Minibinder design against a Rhodobacterales histidine phosphatase family protein

The target was a histidine phosphatase family protein from Rhodobacterales, or possibly one domain of it. The site was a long loop rich in aromatic residues, together with the neighboring helices. All structures and binding effects here are model predictions, and none should be taken as an experimental result.

Target sequence: MEKKQAQDLIARLSYIRPDGAYSSPYLRALDTIRPFCDSAGLDIQTDPDLAERQLKPFDLWLPFDELIHHLRLSFENWDYKMEGGEPLNDTQRRALRGLRKIAQSNFERPIVAAHGNLIATVLGAIDPDFGFEQWRAMKNPHLYALSYQQDQLRGFEDIG

Starting 83-residue binder: MKEFELKYLEALTKGLIFSLNVGGPGMPNIKSDEQFKEVVIKFFEKHYDKFKETLDDFGMSMEEAKEIIKKLFDKFMKEGIEY

Modelled complex:
Amino acid sequence: MEKKQAQDLIARLSYIRPDGAYSSPYLRALDTIRPFCDSAGLDIQTDPDLAERQLKPFDLWLPFDELIHHLRLSFENWDYKMEGGEPLNDTQRRALRGLRKIAQSNFERPIVAAHGNLIATVLGAIDPDFGFEQWRAMKNPHLYALSYQQDQLRGFEDIG
Amino acid sequence: MKEFELKYLEALTKGLIFSLNVGGPGMPNIKSDEQFKEVVIKFFEKHYDKFKETLDDFGMSMEEAKEIIKKLFDKFMKEGIEY
């Protein structure tokens, strides 16, 4: 995570005024919100349910174009997986589990730092047309607002 | 260094980072960009046979390539990465 991008995020998050913070346990997600959370006095709670989708074994080298090919296959069939990888349906199941825990918290406006594939599976639970091209077009960092009613995910808004 | 050599090493460095990031939960517990840089370099070393022919054509040793990859890593962490 580039430090300049994280500082620009502080101004945007200050308008939202979050009262709680959650993140994937991985450094690149934590660093997205850590500068804001430090300045706002928020403790970041980590949850392994928010970790990125594992496409392949960590130590397997594949060139970028081959990785993109497997990502495209994943969005064409959400049960698809490489050996040693996780299908998008499993990522979605744990992501929704993690978010339900957050929605049940006492926080009114929690923020959640996570990852592209994981976020795409959550948005895809609302919009079934959210696929490879939508994932590929996601900016980093980027904010989505999720709407929950009575512990049910109801919708989302791309807020920039 | 020639422009095409730099472009190759930029693409390689971005590819190493991307390939590690899609490895998800298998990634070692990394607490800093410096630790991640060390992981990237070890990953490059482990798979050096994949890059050796091209780097030999550049007249570039493994150690020279590592130093350039470290500098490119620092650049990309500061500026962000576009794939």
């Amino acid at each position: 995570m580039e430090k300049k991008q994280a500082q620009d995020l502080i101004a945007r998050l200050s308008y939202i005024r979050p009262d709680g913070a959650y993140s994937s346990p991985y450094l690149r997600a934590l660093d997205t919100i850590r500068p804001f959370c430090d300045s706002a006095g928020l403790d970041i709670q980590t949850d392994p349910d928010l970790a990125e989708r594992q496409l392949k074994p960590f130590d397997l080298w594949l060139p970028f174009d081959e990785l993109i090919h497997h990502l495209r296959l994943s969005f064409e069939n959400w049960d698809y997986k490489m050996e040693g990888g996780e299908p998008l349906n499993d990522t979605q199941r744990r992501a929704l589990r993690g978010l339900r825990k957050i929605a049940q918290s006492n926080f009114e406006r929690p923020i959640v730092a996570a990852h592209g594939n994981l976020i795409a599976t959550v948005l895809g639970a609302i919009d079934p047309d959210f696929g490879f091209e939508q994932w590929r077009a996601m900016k980093n960092p980027h904010l989505y607002a999720l709407s929950y009613q009575q512990d049910q995910l109801r919708g989302f808004e791309d807020i920039g | 260094m020639k422009e095409f050599e730099l472009k190759y090493l930029e693409a390689l460095t971005k590819g190493l980072i991307f390939s590690l990031n899609v490895g998800g939960p298998g990634m070692p517990n990394i607490k800093s960009d410096e630790q991640f840089k060390e992981v990237v370099i070890k990953f490059f070393e482990k798979h050096y046979d994949k890059f050796k022919e091209t780097l030999d054509d550049f007249g570039m040793s493994m150690e020279e390539a590592k130093e350039i990859i470290k500098k490119l890593f620092d650049k990309f962490m500061k500026e962000g990465i576009e794939y």

Each trial mutated the baseline, the best design so far. Mutated residues are the binder's, and the residues they touch are the target's.

Trial 1. Phe18→Gln + Lys46→Arg + Glu79→Ala. Phe18, on helix 1, had packed against target Phe64, Leu67, Ile68 and Leu71. Lys46, on helix 3, had formed a salt bridge with Asp59, and Glu79, on helix 4, had grazed the target. The predicted binding verdict was strongly unfavorable. No reliable complex emerged, plausibly because polar glutamine could not replace a ring on that hydrophobic patch.

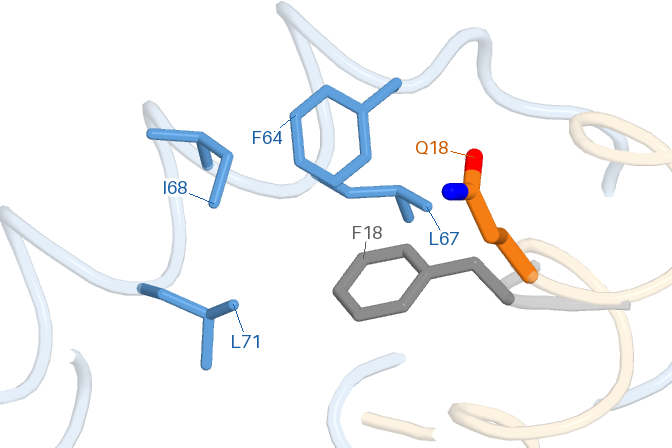
Phe18→Gln near target Phe64, Leu67, Ile68 and Leu71, with the old side chain gray, the new one orange and target residues blue. Only one of the repeated predictions is pictured each time, with dashes for its possible hydrogen bonds; the text follows the consensus of the predictions, so the two can differ.

Trial 2. Gly15→Asn + Leu16→Tyr + Gly26→Met. On helix 1, Gly15 had brushed target Trp61 and Leu16 had packed against it; Gly26, on helix 2, had skimmed Gln54 and Phe58. The modelled interaction suffered badly. Asn15 hydrogen-bonded to Trp61 and the Leu62 backbone, Tyr16 stayed on Trp61 and Met26 reached Phe58. However, binder Ser19 lost Leu60 and Trp61, and binder Val22 lost Leu67. The bulkier tyrosine may have displaced helix 1.

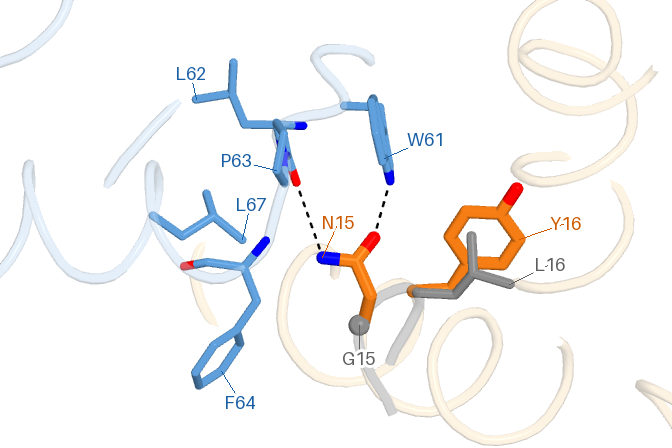
Gly15→Asn + Leu16→Tyr beside target Trp61, Leu62 and Phe64.

Trial 3. Gly15→Asn + Ser19→Asn + Asn21→Tyr + Gly26→Lys. The glycines had made only glancing contact. On helix 1, Ser19 had hydrogen-bonded to target Lys56 and the Leu60 backbone, and Asn21 to Arg28. The prediction flagged an affinity gain, and this became the baseline. Both new asparagines bonded to the Leu62 backbone, Tyr21 lay against Arg28, and Lys26 grazed Phe58. Short amides probably suited the loop's exposed backbone, though no mutation was tested alone.

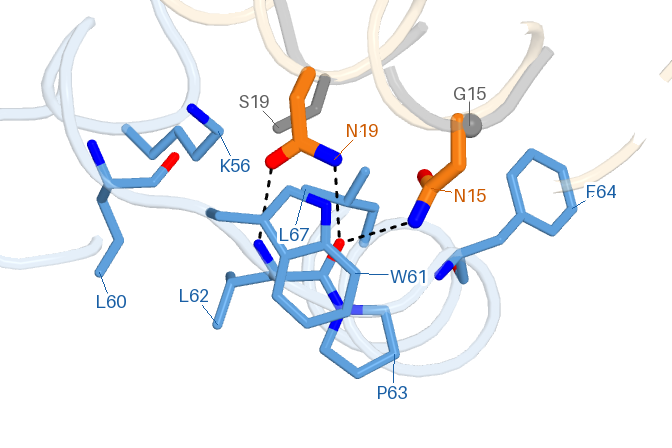
Ser19→Asn + Gly15→Asn near target Lys56, Trp61, Leu62 and Phe64.

Trial 4. Asn19→Leu + Pro28→Arg + Phe43→Trp. Asn19 had bonded to target Lys56 and Leu62, Pro28 on helix 2 had no stable partner, and Phe43 on helix 3 had covered Asp59, Leu60 and Trp61. The computed verdict went heavily against the variant, which found no dependable pose. Leucine lacks asparagine's hydrogen-bonding amide, and tryptophan may have been too large.

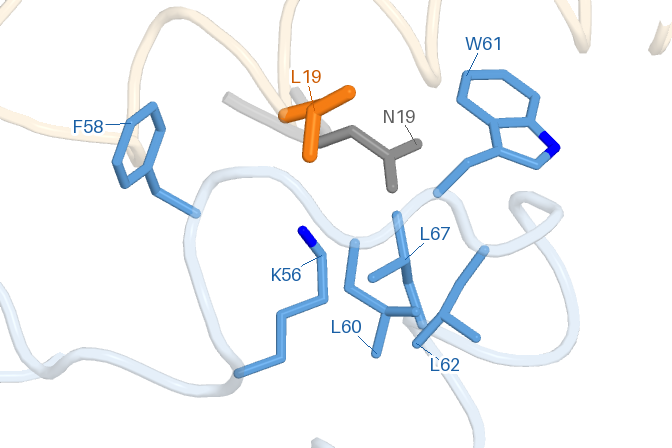
Asn19→Leu near target Lys56, Trp61 and Leu62.

Trial 5. Gly23→Ser + Lys46→Arg + Lys78→Asn. Gly23, ending helix 1, had bonded through its backbone to target Gln54. Lys46 had paired with Asp59, and Lys78 on helix 4 had no lasting contact. The predicted interaction benefited, and all three mutations were kept. Ser23 added a hydrogen bond to Lys56 and packing on Phe58, a possible source of the gain. Arg46 retained the salt bridge, suggesting it was not the main problem in trial 1, and Asn78 only brushed Glu2.

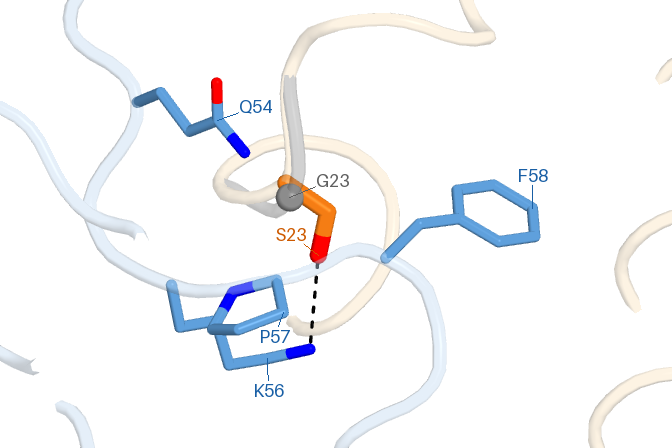
Gly23→Ser beside target Gln54, Lys56 and Phe58.

Trial 6. Phe18→Glu + Phe43→Tyr + Glu79→Met. The phenylalanines had covered the target's Phe64 patch and Asp59–Trp61 stretch, respectively, while Glu79 had grazed Glu2. The model flagged a large affinity loss. Tyr43 gained hydrogen bonds to Lys56 and the loop backbone, but binder His47 lost its bond to Asp59, and Met79 made no steady contact. Glu18 scarcely reached Phe64 and Leu67, again suggesting that this patch needed a hydrophobic partner.

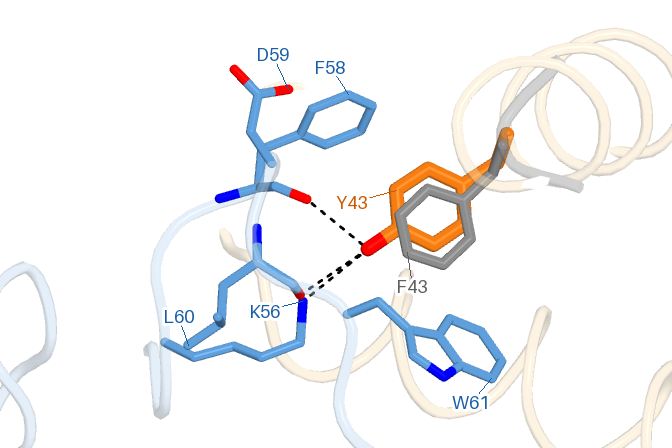
Phe43→Tyr near target Lys56, Phe58, Leu60 and Trp61.

Trial 7. Tyr21→Glu + Val22→Ile + Pro28→Gly. Tyr21 had rested on target Arg28, Val22 of helix 1 on Leu55 and Lys56, and Pro28 on Tyr26. The predicted verdict was neutral, so the baseline stood. Glu21 exchanged a backbone hydrogen bond to Arg28 for a salt bridge, Ile22 held Leu55 but not Lys56, and Gly28 largely left Tyr26. Gains and losses may have cancelled.

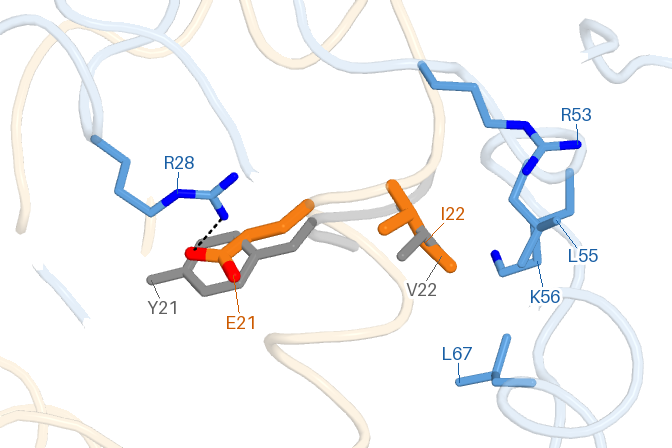
Val22→Ile + Tyr21→Glu near target Arg28, Leu55 and Lys56.

Trial 8. Ser23→Gly + Pro28→Ala + Arg46→Lys. Ser23 had contacted target Gln54, Lys56 and Phe58, Pro28 had packed on Tyr26, and Arg46 had paired with Asp59. The computed interaction improved, giving a new baseline. Ala28 packed on Pro25 and Tyr26, and Lys46 kept the salt bridge. Binder Gly23 and Val22 gained backbone-to-backbone bonds with Phe58 and Lys56, respectively. Since two mutations were reversions, Ser23 and Arg46 were dispensable; removing the rigid proline may have let this segment settle.

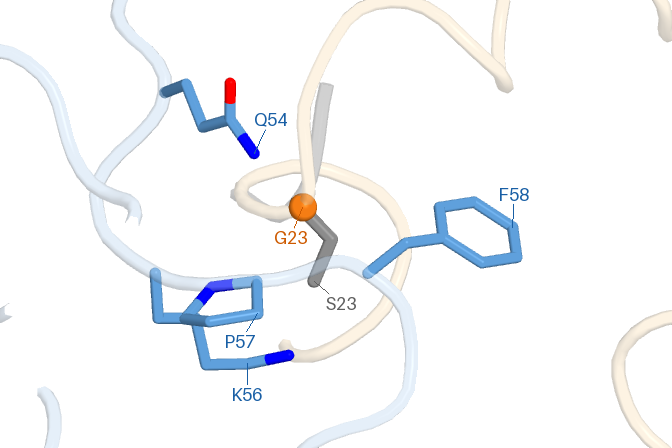
Ser23→Gly beside target Gln54, Lys56 and Phe58.

Trial 9. Leu20→Asp + Phe43→Lys + Phe51→Leu. Leu20, on helix 1, had packed on target Phe58, while Phe43 and Phe51, on helix 3, had both touched Trp61. A steep affinity loss was predicted. No trustworthy complex formed, probably because charges replaced hydrophobic cover for the loop's aromatic rings.

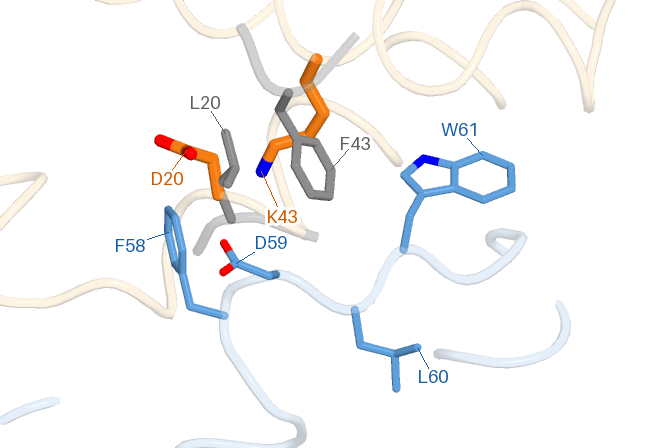
Phe43→Lys + Leu20→Asp near target Phe58, Leu60 and Trp61.

Trial 10. Asn19→Gln + Gly24→Gln + Lys26→Phe + His47→Asn. Asn19 had bonded to target Lys56 and Leu62, and the backbone of loop residue Gly24 to Tyr26. Lys26 had packed on Phe58, and His47, on helix 3, had bonded to the Asp59 backbone and packed on Trp61. The modelled verdict was strongly unfavorable. The first three positions kept their contacts, but Asn47 lost Asp59 and barely reached Trp61. Binder Asn15 and Val22 also lost bonds to the loop, suggesting a poorer overall fit.

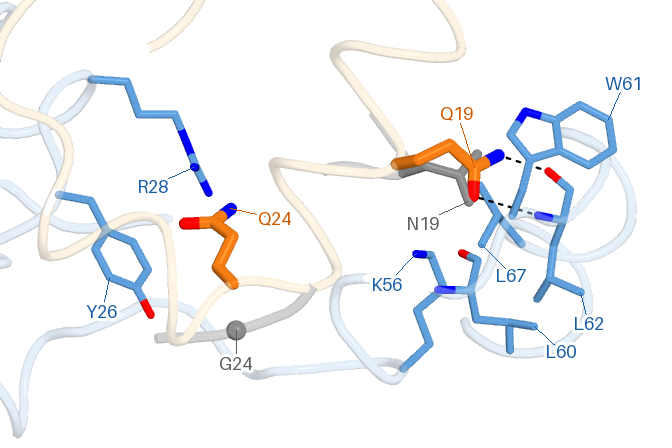
Asn19→Gln + Gly24→Gln near target Tyr26, Lys56, Trp61 and Leu62.

Trial 11. Val22→Thr + Lys31→Met + His47→Leu. Val22 had packed on target Leu55 and Lys56, loop residue Lys31 had grazed Leu27, and His47 had engaged Asp59 and Trp61. The predicted interaction suffered greatly. Thr22 kept its backbone bonds but lost the Lys56 packing, and Met31 remained marginal. Leu47 touched Trp61 but could not bond to Asp59, and binder Tyr21 and Gly24 lost backbone bonds. These losses probably added up.

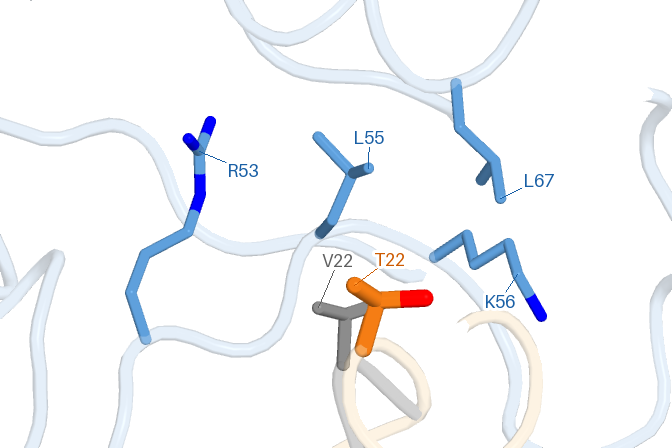
Val22→Thr beside target Leu55 and Lys56.

Trial 12. Leu16→Asn + Ile30→Leu + Lys31→Arg + Tyr83→Arg. Leu16 had packed on target Trp61 and the terminal Tyr83 on Phe64, while loop residues Ile30 and Lys31 had skimmed Leu27. The model flagged a severe affinity loss and could not place the binder with confidence. Putting polar groups against two target rings was the likeliest cause.

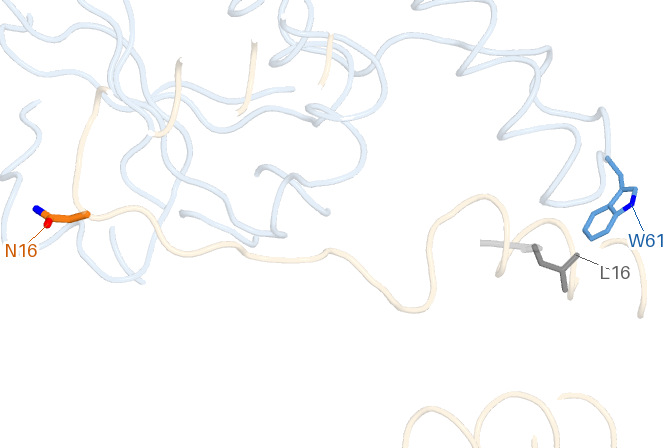
Leu16→Asn beside target Trp61, with the variant overlaid on the baseline's pose.

Trial 13. Tyr21→Glu + Phe43→His + His47→Asn. Tyr21 had lain on target Arg28, while Phe43 and His47 had held the Asp59–Trp61 stretch. The computed verdict was unfavorable. Glu21 again paired with Arg28, but His43 lost Leu60 and Asn47 lost the Asp59 bond. Because Glu21 had appeared in a neutral trial, the helix 3 mutations were the likelier cause.

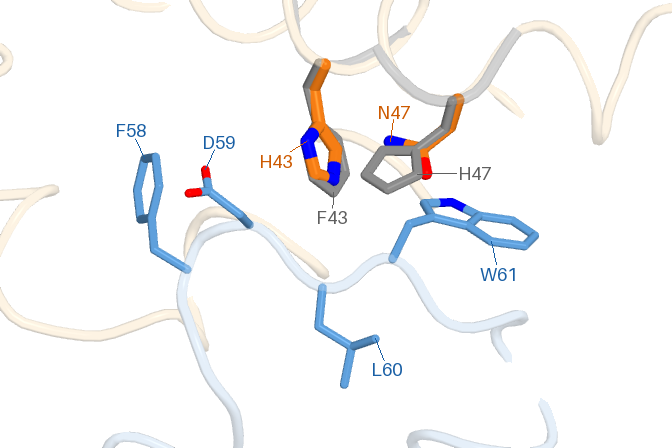
Phe43→His + His47→Asn near target Asp59, Leu60 and Trp61.

Trial 14. Asn15→Glu + Asp33→Tyr + Met62→Lys. Asn15 had touched target Trp61, Leu62 and Phe64, loop residue Asp33 had sat near the like-charged Asp31, and Met62 on helix 4 had no steady partner. The predicted interaction was essentially unaffected, and the baseline stayed. Glu15 shifted to Pro63 and Phe64, Tyr33 bonded to Asp31 and packed on Leu27, and Lys62 remained free. The contacts did not explain why removing the apparent repulsion brought no net gain.

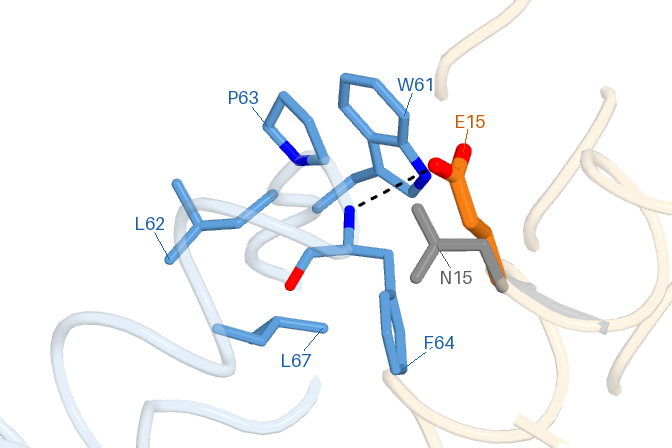
Asn15→Glu near target Trp61, Leu62, Pro63 and Phe64.

Trial 15. Phe43→Val + His47→Met + Tyr83→Phe. Phe43 and His47 had held the target's Asp59–Trp61 stretch, and Tyr83 had packed on Phe64. The prediction flagged an affinity loss. Phe83 kept its contact, but Val43 no longer reached the target, and Met47 touched Trp61 without bonding to Asp59. Hydrophobicity alone seemed insufficient at positions 43 and 47.

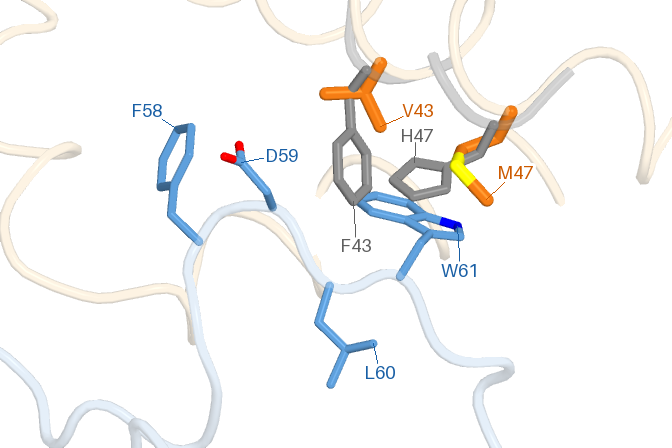
Phe43→Val + His47→Met near target Asp59, Leu60 and Trp61.

The best design came from trial 8, with a confidently modelled interface and far better predicted binding than the start. It carried Gly15→Asn + Ser19→Asn + Asn21→Tyr + Gly26→Lys + Pro28→Ala + Lys78→Asn.

Final sequence: MKEFELKYLEALTKNLIFNLYVGGPKMANIKSDEQFKEVVIKFFEKHYDKFKETLDDFGMSMEEAKEIIKKLFDKFMNEGIEY

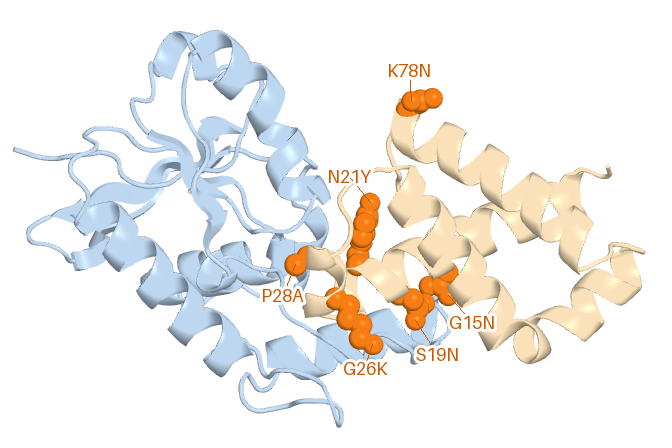
The final complex, with the target pale blue, the binder pale orange and side chains differing from the start as orange spheres.

The predictions favored hydrophobic cover for the target's exposed rings: binder Leu16, Phe43 and Phe51 on Trp61, Leu20 on Phe58, and Phe18 and Tyr83 on Phe64. They also favored bonds to the target loop's backbone, from the short polar side chains of binder Asn15, Asn19 and His47 and the main chain of Val22 and Gly23. Binder position 46 suited a positive charge facing target Asp59, and position 28 a small alanine against Pro25 and Tyr26. Positions 15, 21 and 33 appeared more tolerant.

Mutations always came in groups, so single-position conclusions remain inferences. Still, the predictions argued against polar or charged residues at binder positions 16, 18 and 20, and every variant that replaced Phe43 or His47 fared worse.